Target, a SnoaL-like domain-containing protein from Actinomycetes: MELSHATSLTEGQAGSPMSQITDDLEKRTELYVETFNSGDAEALEDFYTPEAIAVWEPGKPLTGQARRDYTREFLSRGPRISTELRQSFVTGDTALLIVDWVIDTVDETGAPERMQGIGVDVLRLCEDNVWRYAVDEPYGQED

Starting design, a helical minibinder of 73 residues: SQEESGKARAEFLKGVIERFADQFKESAEKAGGEELEALKARYGVVFGALEVVIRHYEPDFSAKAFVVAYLNQ

The site lay across the target's strands and neighbouring loops. On the strands, target F89, L96, I98, V120, V122 and V135 formed a largely hydrophobic surface, with polar residues such as T91, R124 and E137 alongside. One target loop presented I53, V55 and P61, and the end of the chain supplied Y139 to D143. The binder met this site with its first two helices.

All structures and binding effects described here were computed, with none measured in an experiment. Each mutant was built on and compared with the reference, meaning the best design up to that point, which at first was the starting design.

## Mutant 1: Q23H

Q23H was predicted to be severely damaging. In helix 1 of the reference, Q23 hydrogen-bonded to the backbone of target V90. The mutant could not be placed reliably on the target, so its contacts were unknown. A backbone partner has little freedom to move, and the histidine ring may have been unable to match the reach and angle of the glutamine amide. Q23 was retained.

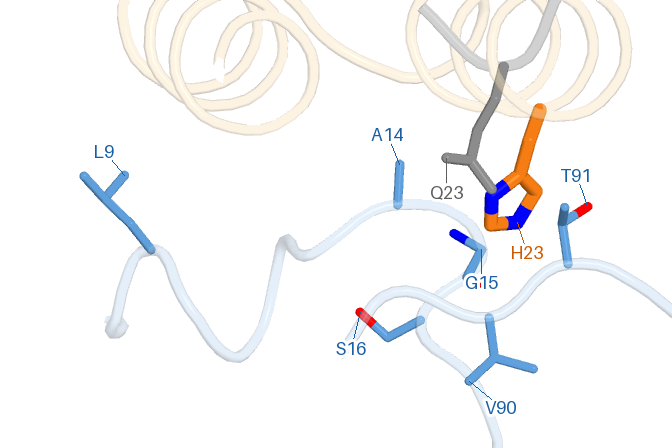
Q23H near target V90 and T91, with the old side chain in gray, the new one in orange and target residues in blue. Throughout, dashed lines are the polar contacts of just the one model drawn; the text follows the consensus of the predictions, so the two can differ.

## Mutant 2: R9K+F12L+R19V+R42Q

R9K+F12L+R19V+R42Q scored far below the reference and was dropped. In helix 1, R9 had touched target E51, I53 and T63, F12 had rested on target R124 and A134, and R19 had hydrogen-bonded to target T94. In helix 2, R42 had lain against target F89. With no trustworthy model of the new complex, the loss could not be traced to any one replacement.

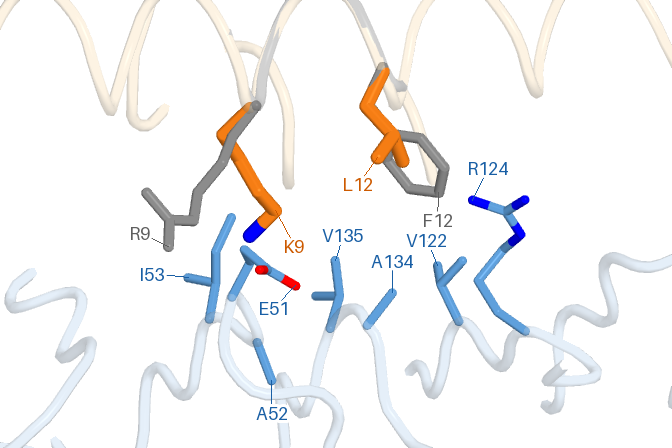
R9K and F12L near target E51, I53, R124 and A134, with the mutant laid onto the earlier design's pose.

## Mutant 3: R42H

R42H underperformed badly in silico. The long arginine side chain had leaned on target F89, whereas the histidine mutant had no dependable binding position. Histidine's shorter reach may have suited this spot poorly, but there were no new contacts to confirm it. The reference was unchanged.

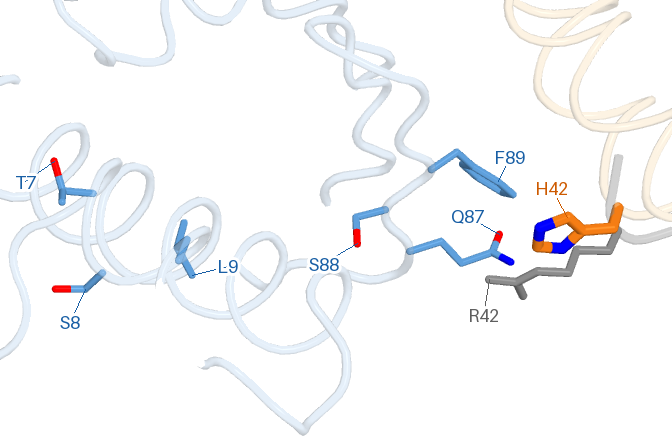
R42H beside target Q87, S88 and F89.

## Mutant 4: H56K

H56K was predicted to be advantageous and became the reference. In helix 2, H56 had touched target V55 and hydrogen-bonded to target E137. The lysine instead bonded to the backbone of target Y139 and E142, and the binder shifted. Binder R9 left target E51 and T63 for V55 and a salt bridge with E137, while binder F12 moved from target R124 to V122. A flexible amine is a good partner for backbone carbonyls in an acidic stretch, although the repositioning may also have contributed.

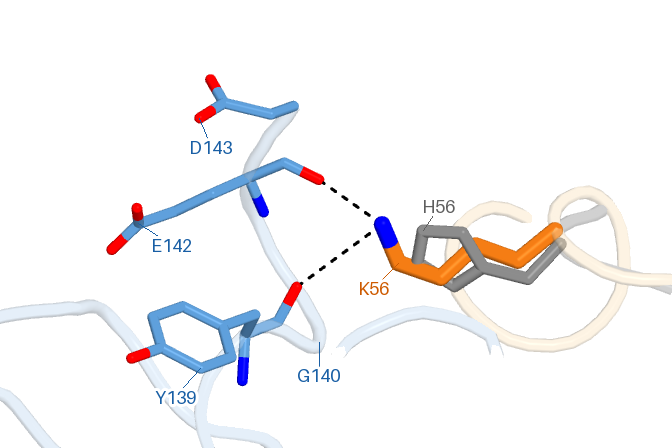
H56K near target Y139, E142 and D143, with the old binder laid onto the new pose.

## Mutant 5: R9T+V16Y+V46Q+A49Q

R9T+V16Y+V46Q+A49Q gave a large predicted loss and was discarded. Binder T9 touched only target P61, giving up the salt bridge to E137. Binder Y16 spread onto target V122, R124 and A134, while binder F20 lost target F89 and V90. Both new glutamines lay against target L96, and Q49 also hydrogen-bonded to target Q141. The added contacts may have been outweighed by the lost salt bridge, the disturbance of F20 or the cost of burying amides.

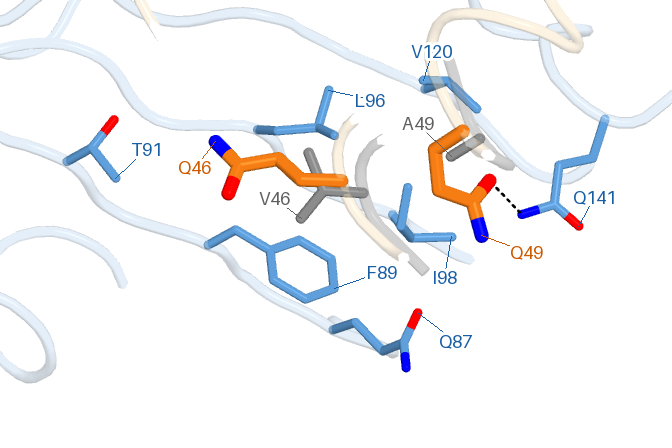
A49Q and V46Q among target F89, L96, I98 and Q141.

## Mutant 6: S5V

S5V outperformed the reference in silico by a wide margin. Near the start of helix 1, serine had touched only target P61, whereas valine also reached I53 and T63. Elsewhere, binder F12 gained contact with target R124, and binder Y57 with target P61. The branched, nonpolar side chain probably covered this loop surface better than a small hydroxyl group could. S5V was carried forward with H56K.

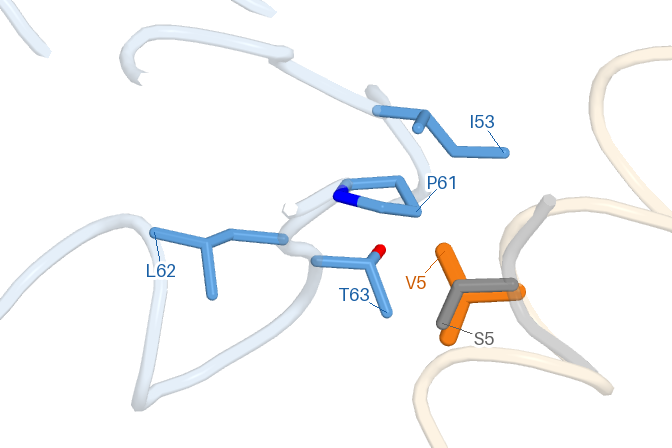
S5V against target I53, P61, L62 and T63.

## Mutant 7: R9A+F20Y+V53F+Y57I

R9A+F20Y+V53F+Y57I was predicted to be highly damaging. Binder A9 kept target I53 but lost V55 and the E137 salt bridge, and binder I57 lost the tyrosine's contact with target P61. Binder Y20 hydrogen-bonded to the backbone of target F89 and L96 but no longer nestled against V90 and L96. Binder F53 exchanged target V120 and G140 for V55 and V135. Any of these could have spoiled the fit, and none was kept.

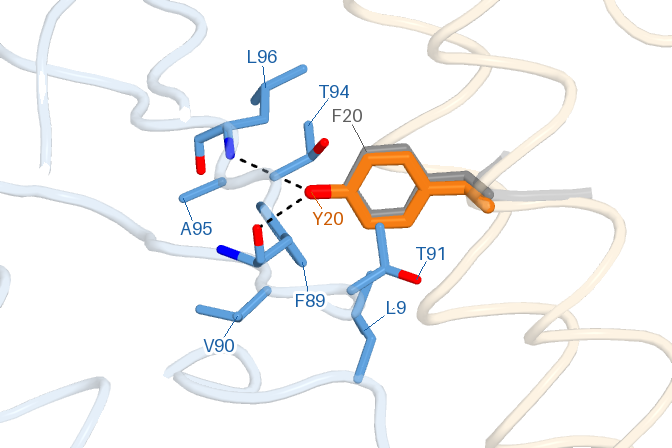
F20Y surrounded by target L9, F89, V90, T91 and L96.

## Mutant 8: R9L+S27Q+R42K+V52K

R9L+S27Q+R42K+V52K brought a predicted gain, and the whole set entered the reference. In helix 2, V52 had only grazed target G140, whereas K52 hydrogen-bonded to the backbone of target Q141 and formed a salt bridge with D143. Binder L9 gave up the salt bridge to target E137 and sat on the hydrophobic I53 and V135. Binder K42 stayed on target F89 but lost the arginine's bond to the S88 backbone, and binder position 27 made no lasting contact in either form. K52 and L9 were plausible contributors, but neither was tested alone.

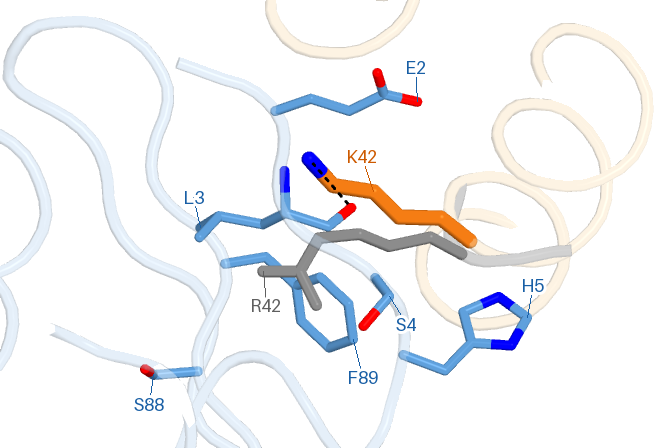
R42K near target H5, S88 and F89.

## Mutant 9: V53Y

V53Y scored below the reference, so valine stayed. In helix 2, the tyrosine kept target V120 and E137 and exchanged G140 for V135. Contacts also disappeared between binder V5 and target L62, binder V46 and target L96, and binder Y57 and target P61. Such scattered losses suggested that the ring was too bulky to let the helices settle.

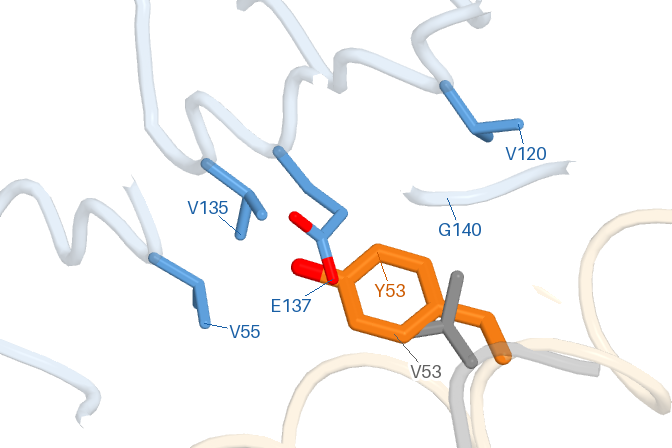
V53Y among target V120, V135, E137 and G140.

## Mutant 10: V45Y

V45Y was predicted to be tolerated, without a clear benefit. Valine in helix 2 had touched target F89, and tyrosine extended this to I98 and Q87, with a hydrogen bond to the latter. The extra contacts did not explain the flat result, although a new hydrogen bond often merely replaces one to water. The replacement was not adopted.

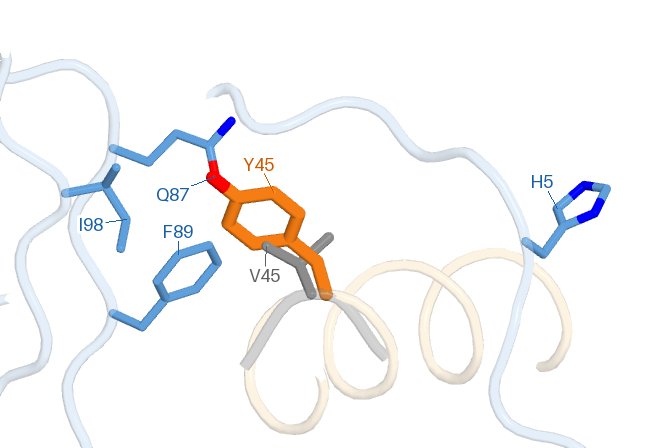
V45Y beside target Q87, F89 and I98.

## Mutant 11: A49S

A49S scored level with the reference and was set aside. Serine preserved this helix 2 position's contact with target V120 and added a hydrogen bond to target Q141. That bond may have just repaid the cost of bringing a hydroxyl group next to a nonpolar surface.

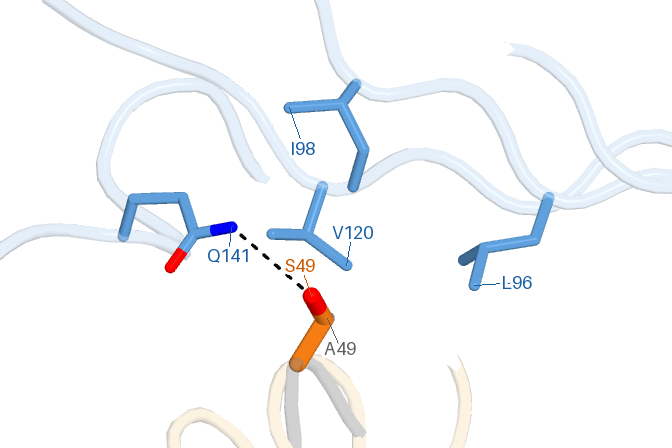
A49S near target L96, V120 and Q141.

## Mutant 12: E35N+A41H+K42Y+A49I

E35N+A41H+K42Y+A49I made little predicted difference, and the reference stood. Binder I49 reached beyond target V120 to F89, L96, I98 and Q141, and binder Y42 remained on target F89. Binder positions 35 and 41 had no stable partner. Meanwhile, binder V46 lost target L96, and binder K56 lost its bonds to target E137 and Y139. Gains in one place may have cancelled losses in another.

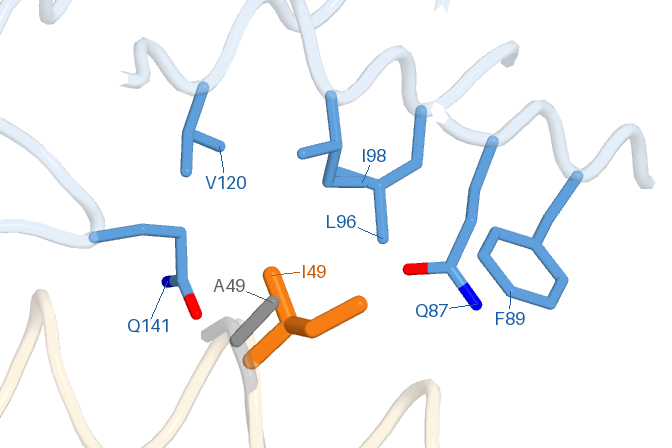
A49I among target F89, L96, I98, V120 and Q141.

## Mutant 13: F20S+Q23S+V45L+V53Y

F20S+Q23S+V45L+V53Y fell far below the reference in silico and was rejected. No reliable complex emerged. Binder F20 had covered target F89, V90, T91 and L96, and binder Q23 had bonded to the target V90 backbone, roles for which serine was probably too short. Binder V45 had rested on target F89, and V53Y had already underperformed alone, so the blame could not be divided.

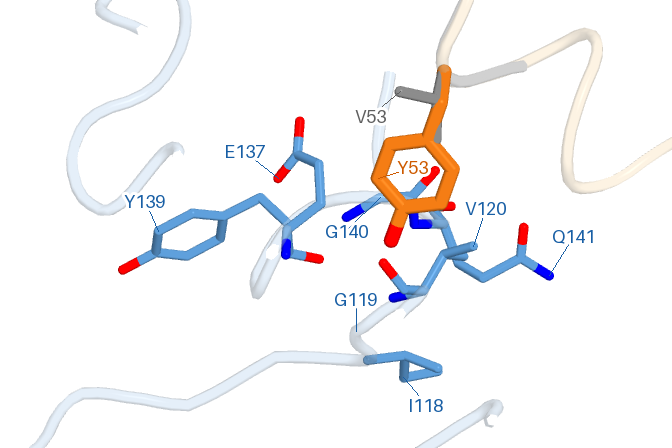
V53Y near target V120, E137 and G140, with the mutant laid onto the earlier design's pose.

## Mutant 14: R19E

R19E was neutral in the prediction. In helix 1, R19 had placed a positive charge close to target R124. Glutamate turned this into a salt bridge and also hydrogen-bonded to target T94. The better charge match gave no clear advantage, perhaps because water screens surface charges, and R19 remained.

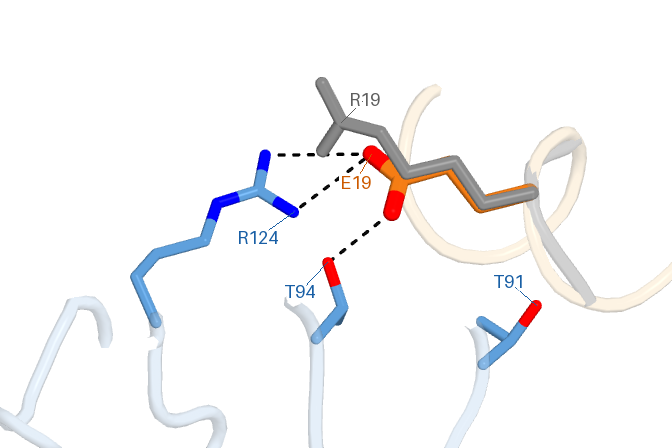
R19E beside target T91, T94 and R124.

## Mutant 15: L13I

L13I scored about the same as the reference and was not kept. Both isomers only brushed target V122 and V135 from helix 1, so their shape probably mattered little. The backbone of binder R19 gained a hydrogen bond to target T91, while binder F12 lost target V122 and binder K56 lost its salt bridge to target E137.

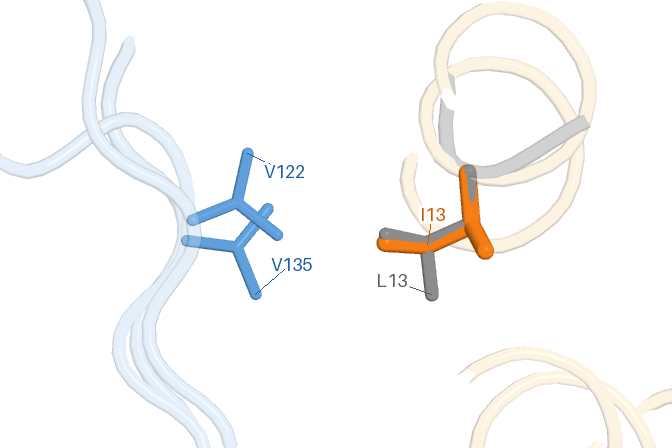
L13I near target V122 and V135.

## Mutant 16: A41S

A41S produced neither a predicted gain nor a loss. Neither side chain made a persistent contact with the target from this helix 2 position, which probably left the hydroxyl group nothing to contribute. Alanine was retained.

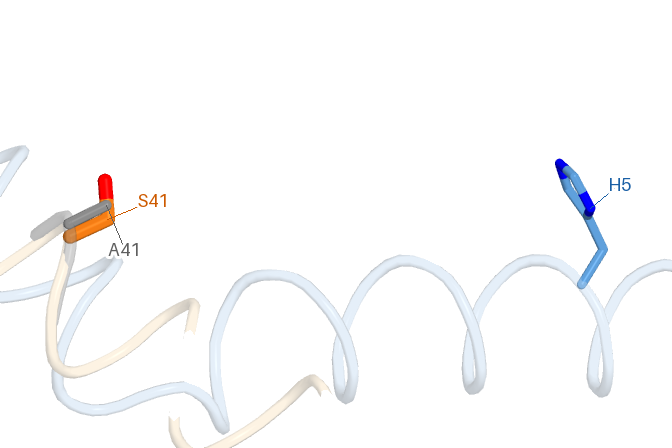
A41S with target H5.

## Mutant 17: A41N+K42H+V46D+K56N

A41N+K42H+V46D+K56N led to a steep predicted loss and was discarded. The binder shifted, and its N41 stayed off the target. Binder H42 lost target F89, while binder D46 lost target L96 and set a charge against F89. Binder N56 only skimmed target E137, without the lysine's salt bridge or its bond to the target Y139 backbone. The changes at 42, 46 and 56 were all plausible causes, and histidine at 42 had also scored poorly on its own in the starting design.

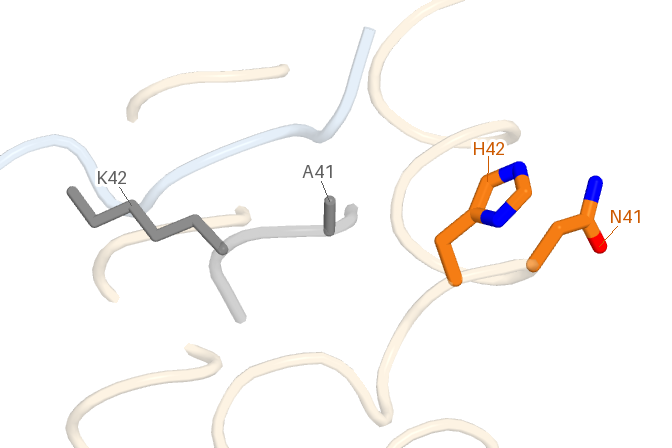
K42H and A41N, with the old binder laid onto the new pose and no target residue close enough to be drawn.

## Mutant 18: V45L

V45L performed on a par with the reference in silico. Leucine lay against target F89, as valine had. The backbone of binder A49 gained a hydrogen bond to target Q141, and binder K56 lost its salt bridge to target E137. As with tyrosine, extra size at 45 seemed acceptable but unrewarded, and valine stayed.

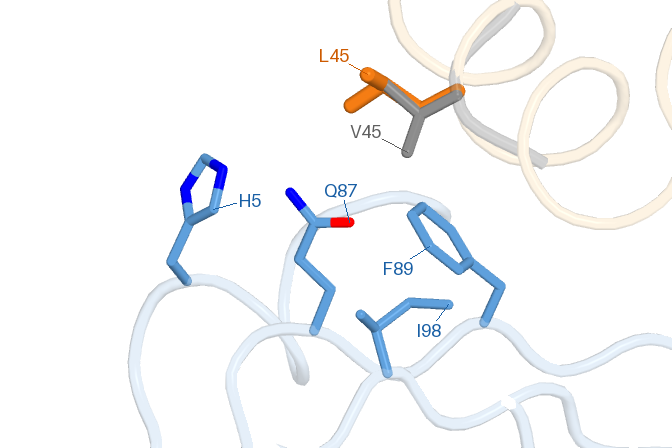
V45L beside target Q87, F89 and I98.

## Mutant 19: F12L+E35N+A41E+V68E

F12L+E35N+A41E+V68E was predicted to be tolerated but no better, and was not carried forward. Binder L12 kept target V135 and lost V122 and A134, while binder V16 picked up target V122, possibly compensating. Binder positions 35 and 41 in helix 2 and 68 in helix 3 had no consistent contact before or after.

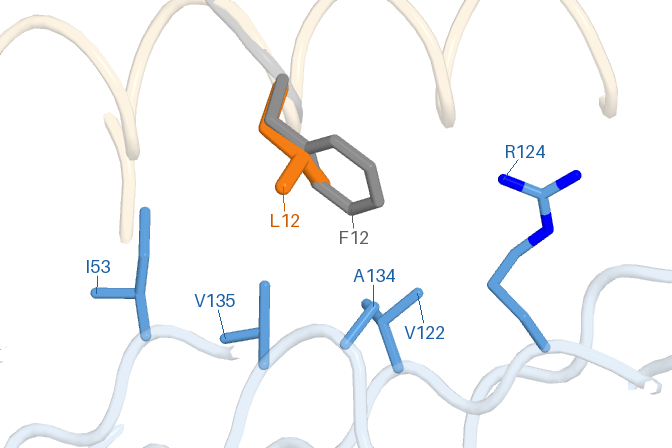
F12L near target V122, A134 and V135.

## The resulting design

The best design overall was mutant 8, which carried S5V+R9L+S27Q+R42K+V52K+H56K relative to the start. It scored far above the starting design, and its interface was predicted with confidence.

Final sequence: SQEEVGKALAEFLKGVIERFADQFKEQAEKAGGEELEALKAKYGVVFGALEKVIRKYEPDFSAKAFVVAYLNQ

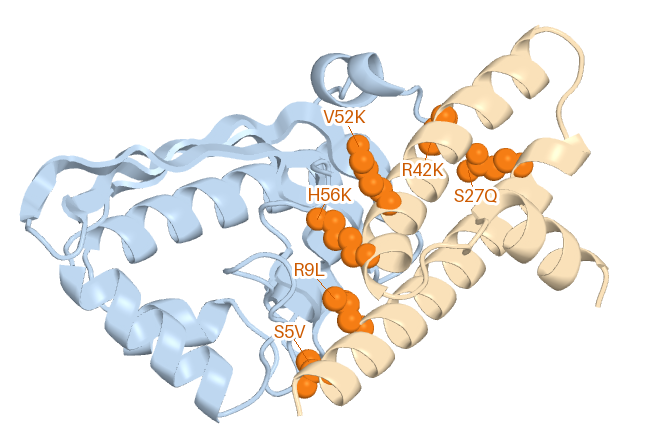
The whole final complex, with the target in pale blue, the binder in pale orange and side chains that differ from the start as orange spheres.

## What the predictions favored

The predictions favored a hydrophobic binder face with long polar side chains at its edges. From helix 1, V5 covered the target loop around I53 and P61, and gave the largest predicted gain of any lone replacement. Binder L9 and F12 continued the nonpolar surface over target V135, although leucine at 12 was tolerated in combination. Binder F20 lay over target F89 and L96, while binder Q23 bonded to the target V90 backbone, a position where histidine was a poor substitute.

From helix 2, the aliphatic V46, L50 and V53 covered target F89, L96 and V120. Lysines at binder 52 and 56 engaged the target's acidic tail and E137, with only K56 supported by a lone replacement. Binder position 42 accepted arginine and, in combinations, lysine or tyrosine against target F89. Binder positions 13, 19, 41, 45 and 49 allowed some variation without predicted benefit, even where contacts were added.

The clearest things to avoid were histidine at binder 23 or 42 and tyrosine at 53. Evidence from combined replacements, and therefore less certain, also argued against polar or charged residues at binder 46, serine or tyrosine at 20, small side chains at 9 and a short, uncharged one at 56.